Fitting an antibody to a charged site on a cyanobacterial phosphatase

A binder that covers a charged group takes away its water and must offer something in return. This site, on a phosphatase from Cyanophyceae (possibly one domain of it), poses that problem repeatedly: acidic strand and loop residues lie beside a helix that mixes basic and nonpolar side chains. All structures and binding effects here, however plausible, are computed rather than measured.

Target: MAQIYNFLQLEDDIATAGQPTEAQFAAIQAAGYHVVINLAPPSSTNALPNEQALVEAQGMTYVHIPVLWEEPTLADVQQFFGILQAYAETPVFIHCAKNMRVSAFMYLYRRLCEGVDETVAKRALHAMWVPNDRWQTFIEQVVQYYQQH

Starting antibody Fv: VH: EVQLQESGPSLVKPSQTLSLTCSVTGDSIKVNLWSWIRKFPGNKLEYMGYIISSGETDYHPSLKSRISITRDTSKNQYYLQLNSVTTEDTATYYCASNLLDVWGAGTTVTVSS VL: DIVLTQSPATLSVTPGDSVSLSCRASQSVRSYLHWYQQKSHESPRLLIKYRSTLASGIPSRFSGSGSGTDFTLSINSVETEDFGMYFCQQERSAPLTFGGGTKLEIK

The predicted pose of the binder on its target:
């Protein structure tokens, strides 16, 4: 598990990473994960063309929420929150290309859905990367939306 | 393999500034999160603060007026500065990586006349 | 600040005994509770992260459980190398806080 690119476990049942290799999905299953969520679009670096088939061959559930690097949306976040809430009692493995999209989306989930303090949620995000201007603006827009609705 | 080592004086006089260095090997301090923690006599642990990849810091509220965490990426070191120390700052000081999964060996600092 | 209260302060046991160490939070920390071991003259060592996940290299005789405000570290069949201090730590709210510790000592 720790050998997967940019691996970080954030919660008891939630692990995050960059793009796994084809061979690494067996290790993910063996570690007890039942659901794989991929936020990388098919055009992203090192994307696996048949990832759904690879994941399902291990007996795991595959969920694909392609998030455009240049244009993440509130709808992407809402879909992501819905999927995590539907699998709240299930070990979930979440990845994109480099754990940058995922770490930003998990920051939003932990802060907005689980009530983790902003400063604490930010530690895990900033351990992975400091969001660029586009992603920081996006994050702030999502936070403002949820704080007003 | 990431390793951290604290260095600095073992004795500091009251009202002076405590300055410590954490030397990091096996990883670059340009990425991730780097922390300072202290353990008082009597086994009380206190999280003091951290510095991240951008150079931004966050500090324990009780220390905010006296603490500074800085870094030198060319030396792969980060630093603790604690101003205006008192005998109540006597503790073992640790540096630690990321989400507190790797700790330095610790350095004991006594504040005494 | 979230206060973590550990009990008992000292626990005296014979090697081979099974033990449970308690950590109680002043408000819910959900699953954001970690456990550390510190032996004499050593730095703290991460044992359990996020309530129940064993850190890398930690023996399976250690386990974590609990929820919200009440957490337990369990050691099944204590070995002589297990004696030392045990601390819980919360990662739900700033400032990050530690419990006062439990000393595990030989009876």

H: and L: mark the antibody's heavy and light chains, each numbered sequentially; target residues have no prefix. Each variant is made from, and compared with, the template, meaning the best design so far.

1. What consequence does H:S54Y have for binding to the target? Prediction: binding becomes weaker. The small serine in CDR-H2 rests against V130, whereas the tyrosine variant cannot be placed reliably. A rigid aromatic ring may fit poorly beside this target loop.

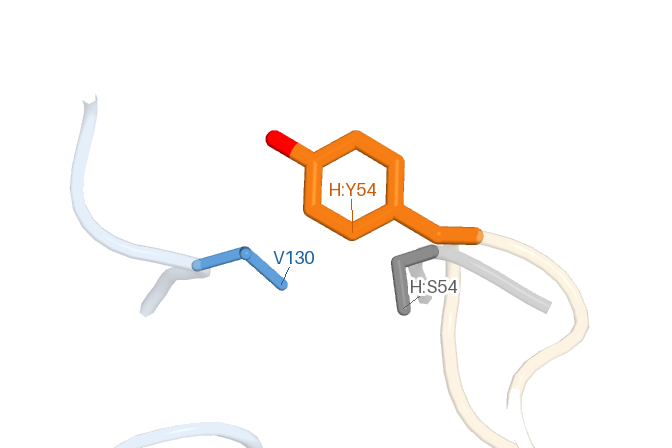
H:S54Y near V130, overlaid on the template's pose, with the old side chain gray, the new one orange and target residues blue. The close-ups each come from a single predicted structure, whose polar contacts are dashed; a bond that most other predictions lack is treated as absent in the text.

2. Is the H:I52G variant a weaker or stronger partner? Prediction: apparently neither, so the template stays. Glycine gives up isoleucine's contact with H126, but H:E56 gains a hydrogen bond to that histidine, which may compensate.

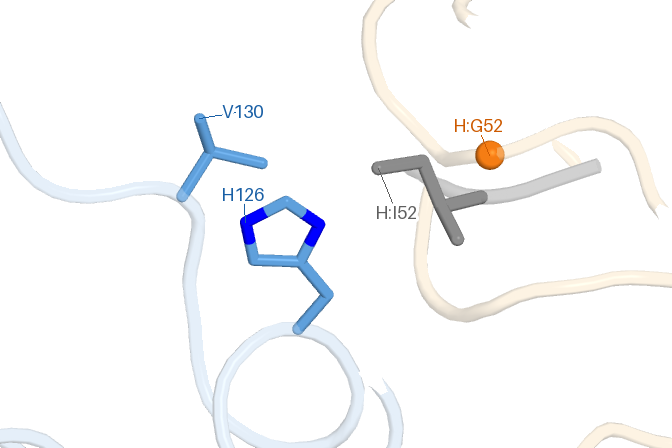
H:I52G with H126 and V130.

3. How is binding affected by H:Y50R/H:S54T? Prediction: negatively. These CDR-H2 residues originally touch R123 and V130, respectively, and the variant has no dependable pose. An arginine facing R123 could be repelled, although the threonine may share the blame.

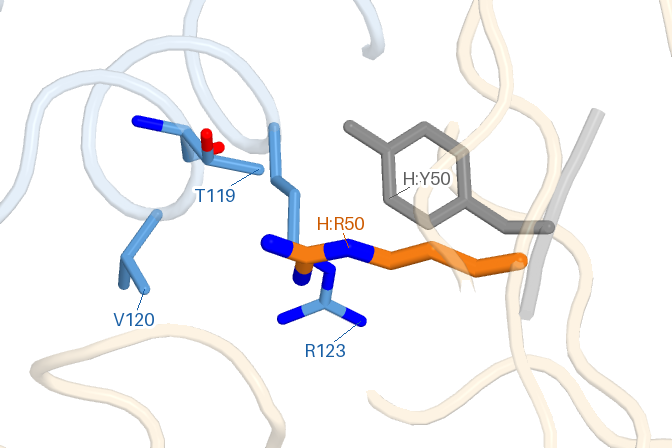
H:Y50R near T119, V120 and R123, overlaid on the template's pose.

4. What does H:Y50F do to binding? Prediction: it weakens it. The ring that lies against R123 loses only its hydroxyl, yet the pose becomes uncertain. Some polarity may help here, but the template shows no hydrogen bond from this tyrosine to the target, so the contacts leave the loss unexplained.

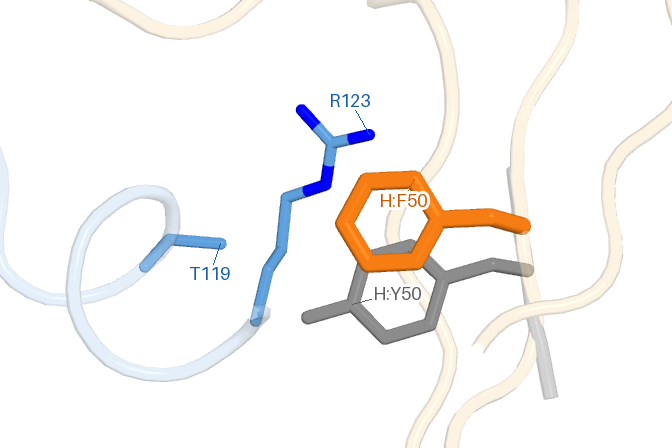
H:Y50F with T119 and R123.

5. Does H:L99K make a weaker or stronger partner? Prediction: weaker, it appears. This CDR-H3 leucine sits against R123, and with lysine no convincing complex emerges. Replacing a nonpolar neighbor of arginine with another positive charge probably brings both repulsion and a cost in lost water.

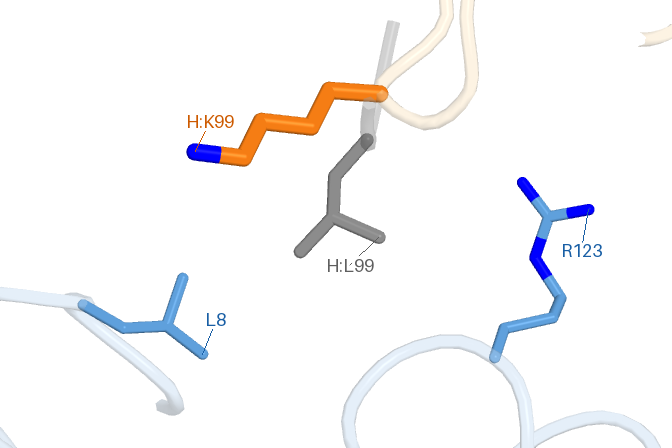
H:L99K with L8 and R123.

6. How does binding respond to H:I52T/L:S31K? Prediction: positively, and this variant becomes the template. Threonine keeps the contact with H126, hydrogen-bonds to its backbone and reaches A127; H:S53 and H:S54 also gain backbone bonds there. In CDR-L1, a serine that only grazes D12 becomes a lysine forming a salt bridge with E11. These gains seem to outweigh L:Y32's lost hydrogen bonds to R110 and E114, but neither mutation can be credited alone.

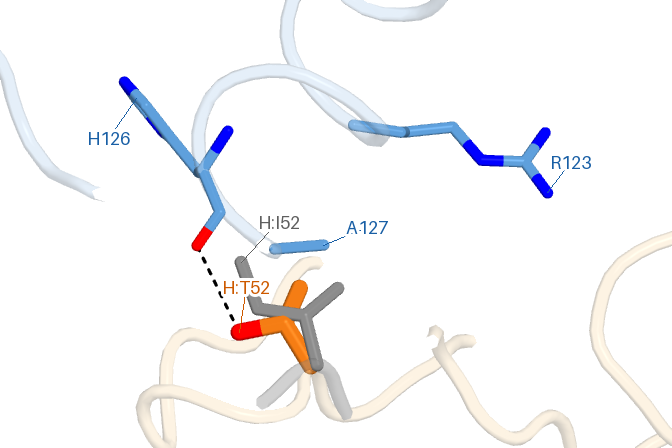
H:I52T with R123, H126 and A127, the earlier binder overlaid on the new pose.

7. What consequence does H:V31Y/H:T52A/L:E91Q have? Prediction: binding becomes far weaker, with no reliable pose. Tyrosine adds bulk where CDR-H1 brushes F7, and alanine removes threonine's hydrogen bond to H126. Glutamine neutralizes a CDR-L3 acid lying loosely near R110, V120 and R123. Any of these could contribute.

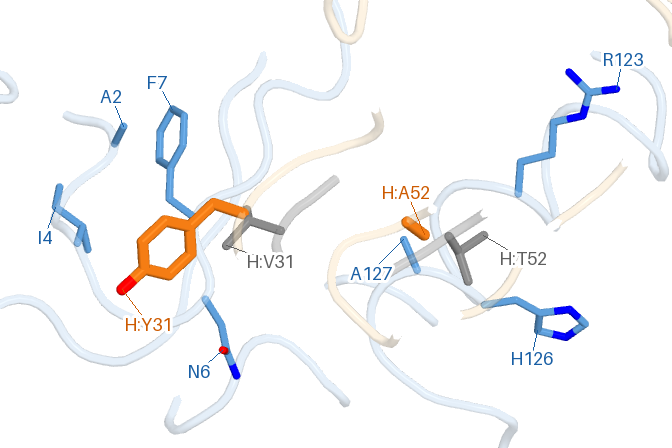
H:T52A and H:V31Y with A2, I4, N6, F7, R123, H126 and A127.

8. Is H:V31D/L:E91K/L:R92V a weaker or stronger partner? Prediction: far weaker, it appears, and the pose is again unresolved. Aspartate brings charge near F7, while valine replaces an arginine that hydrogen-bonds to the G115 backbone. Lysine reverses the charge near R110 and R123, a plausible source of repulsion, though it is not tested alone.

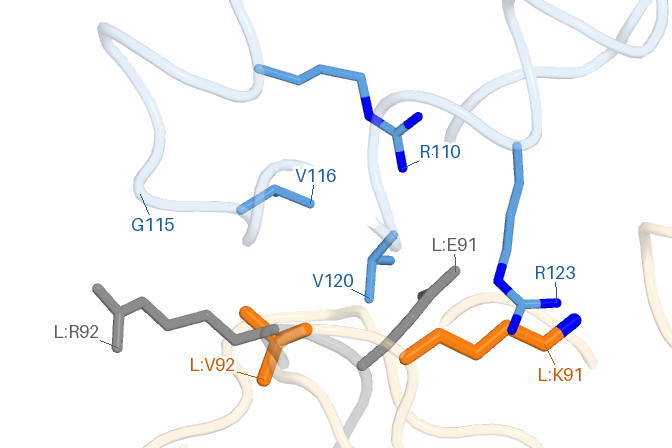
L:R92V and L:E91K with R110, G115, V116, V120 and R123.

9. How is binding affected by H:L33Y/H:Y50T/L:T53D? Prediction: it isn't, really, and the template stands. The new CDR-H1 tyrosine keeps leucine's contact with R123 and adds A124, while the shorter H:T50 scarcely reaches R123. In CDR-L2, aspartate turns a glancing contact with D12 into a close meeting of like charges. Gains and losses may cancel, with one tyrosine perhaps standing in for the other.

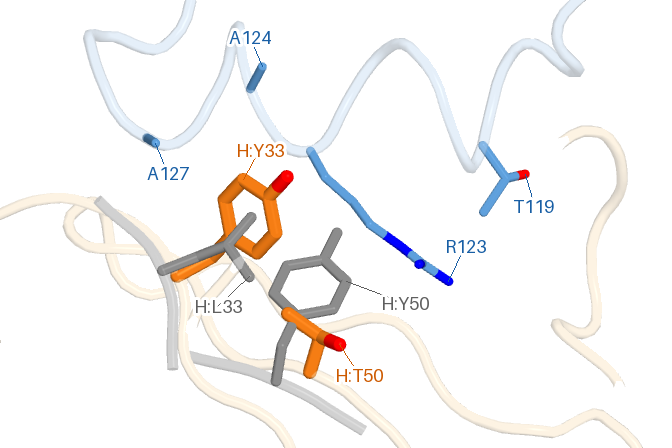
H:L33Y and H:Y50T with T119, R123, A124 and A127.

10. What consequence does H:E56V have for binding? Prediction: binding becomes stronger, making this the new template. Glutamate lies against H126 and V130, whereas valine only skims them. Removing an acid with no salt bridge from beside nonpolar V130 may spare the cost of stripping its water. In CDR-L3, L:S93 also gains contact with D117, and L:A94 a backbone hydrogen bond to T119.

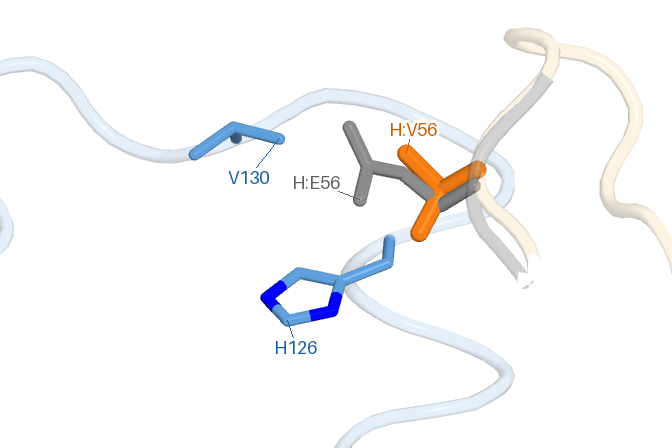
H:E56V with H126 and V130.

11. Does L:L96P give a weaker or stronger partner? Prediction: far weaker, it seems. Leucine touches V120 and R123 only lightly, and proline makes no lasting contact. The contacts just gained by L:S93 and L:A94 disappear, although L:E91 forms a salt bridge with R123. Proline's constrained backbone may distort CDR-L3, which would explain so large a loss from so light a contact.

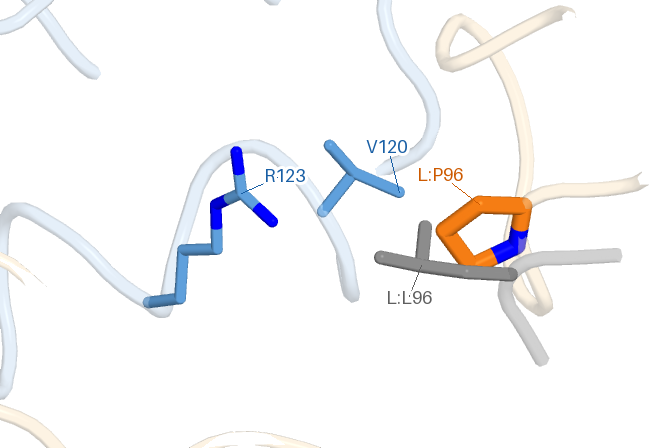
L:L96P with V120 and R123.

12. How does L:V29I/L:R92Y affect binding? Prediction: hardly at all, so neither mutation is kept. L:29 stays clear of the target. Tyrosine preserves arginine's hydrogen bonds to the G115 and D117 backbones, adds one to the E114 backbone, and lies across G115 and V116. However, L:S93 loses its hold on D117 and L:A94 its bond to T119, possibly offsetting the gain.

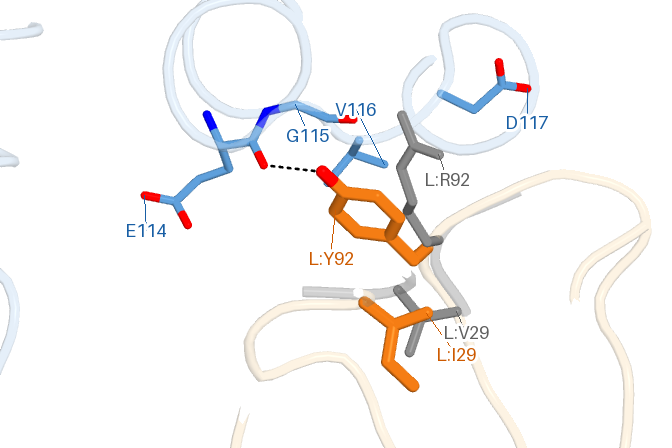
L:R92Y and L:V29I with E114, G115, V116 and D117.

13. What follows for binding from H:T52W/H:S54M? Prediction: it becomes far weaker, and no trustworthy pose remains. In the template, threonine nestles against H126 and A127 while serine hydrogen-bonds to the H126 backbone. Both replacements are larger and lack a hydroxyl, so crowding and lost bonding at the helix end are likely causes.

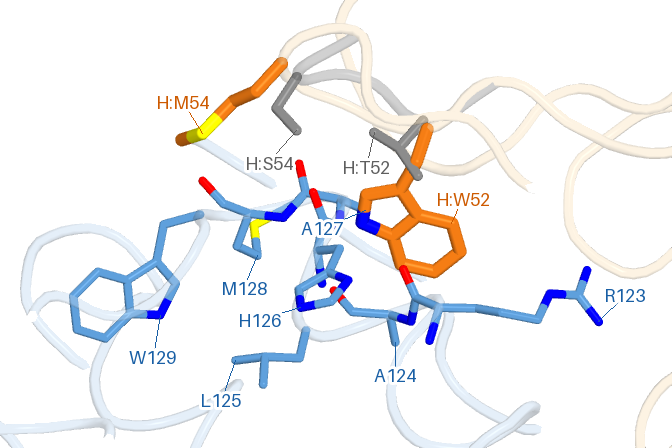
H:T52W and H:S54M near target residues R123 through W129, overlaid on the template's pose.

14. Is H:L33F/H:T52L/L:R92L a weaker or stronger partner? Prediction: weaker, it appears. Phenylalanine retains the R123 contact, and H:L52 touches R123 as well as H126 and A127. L:L92 covers G115 and V116 and keeps the backbone bond to D117, but loses arginine's bond to G115. L:A94 switches its hydrogen bond from T119 to D117. The added nonpolar contact may not repay the altered polar bonding.

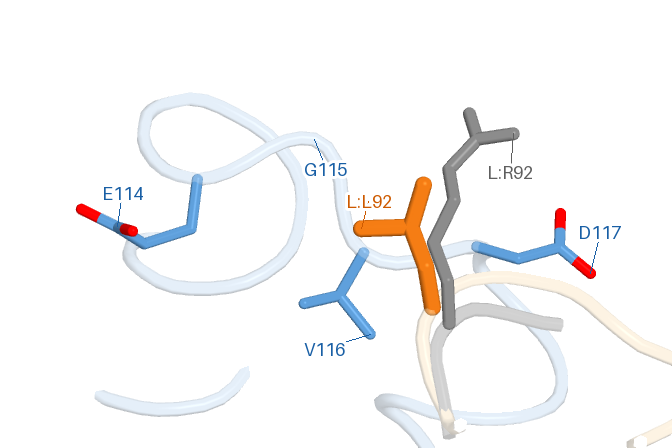
L:R92L with E114, G115, V116 and D117.

15. How is binding affected by H:I29S/H:S54E/L:R92Y? Prediction: very positively, and the variant becomes the template. The pose shifts, and H:E54 trades serine's bond to the H126 backbone for one to the V130 backbone, also resting against that valine. H:N32 now bonds to the H126 backbone, H:L33 reaches H126 and H:Y47 meets R123, while L:K49 loses its salt bridge with D12. L:Y92 repeats its contacts from variant 12, where binding is predicted to be unchanged, suggesting that the heavy-chain mutations matter. H:29 has no steady target contact before or after, but could reshape CDR-H1. Individual contributions cannot be separated.

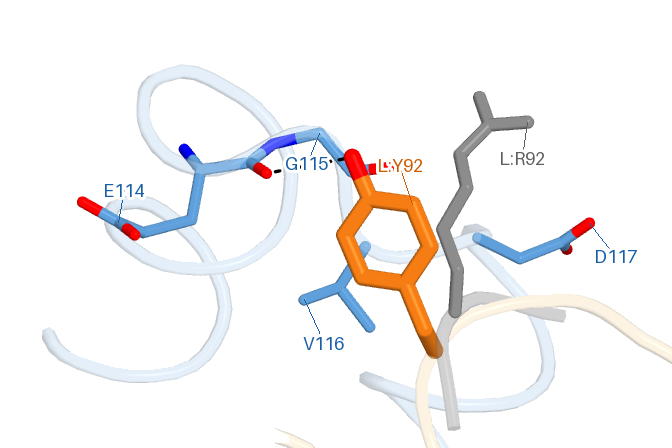
L:R92Y with E114, G115, V116 and D117.

Variant 15 is the best design overall, carrying H:I29S/H:I52T/H:S54E/H:E56V/L:S31K/L:R92Y. Its interface is modelled with confidence, and it is predicted to bind far better than the starting antibody.

Final sequence: VH: EVQLQESGPSLVKPSQTLSLTCSVTGDSSKVNLWSWIRKFPGNKLEYMGYITSEGVTDYHPSLKSRISITRDTSKNQYYLQLNSVTTEDTATYYCASNLLDVWGAGTTVTVSS VL: DIVLTQSPATLSVTPGDSVSLSCRASQSVRKYLHWYQQKSHESPRLLIKYRSTLASGIPSRFSGSGSGTDFTLSINSVETEDFGMYFCQQEYSAPLTFGGGTKLEIK

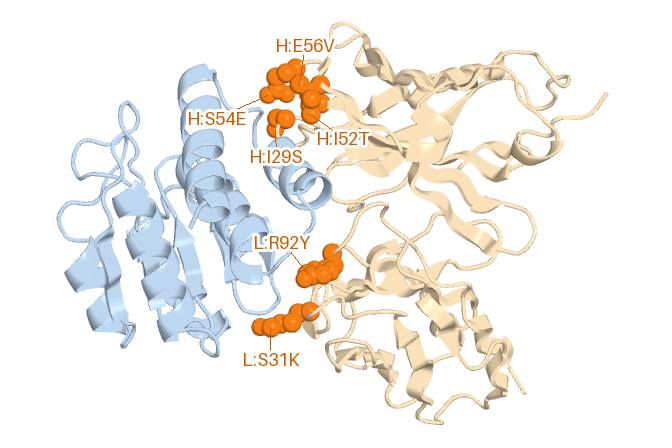
The final complex, with the target pale blue, the binder pale orange and side chains that differ from the start as orange spheres.

What does this target want from a binder? Around R123, the predictions favor nonpolar and aromatic side chains (H:L33, H:Y47, H:Y50, H:L99 and L:L96), with L:E91 supplying the countercharge. At H126, A127 and V130, they favor a compact residue such as threonine at H:52, valine over glutamate at H:56, and polar groups such as H:N32 and H:E54 that reach the target backbone.

Along the acidic side, the favored design pairs L:R30 with E114, L:K31 with D13 and L:R51 with D12, while L:Y32 hydrogen-bonds to E11 and L:Y50 lies along Q9 to D12. CDR-L3 holds the backbone from E114 to D117, where either tyrosine or arginine serves at L:92.

The predictions argue against lysine at H:99, phenylalanine at H:50, tyrosine at H:54 and proline at L:96. Less directly, since the evidence comes from combined mutations, they also discourage other positive charges facing R123, loss of the L:91 acid and large side chains at H:52.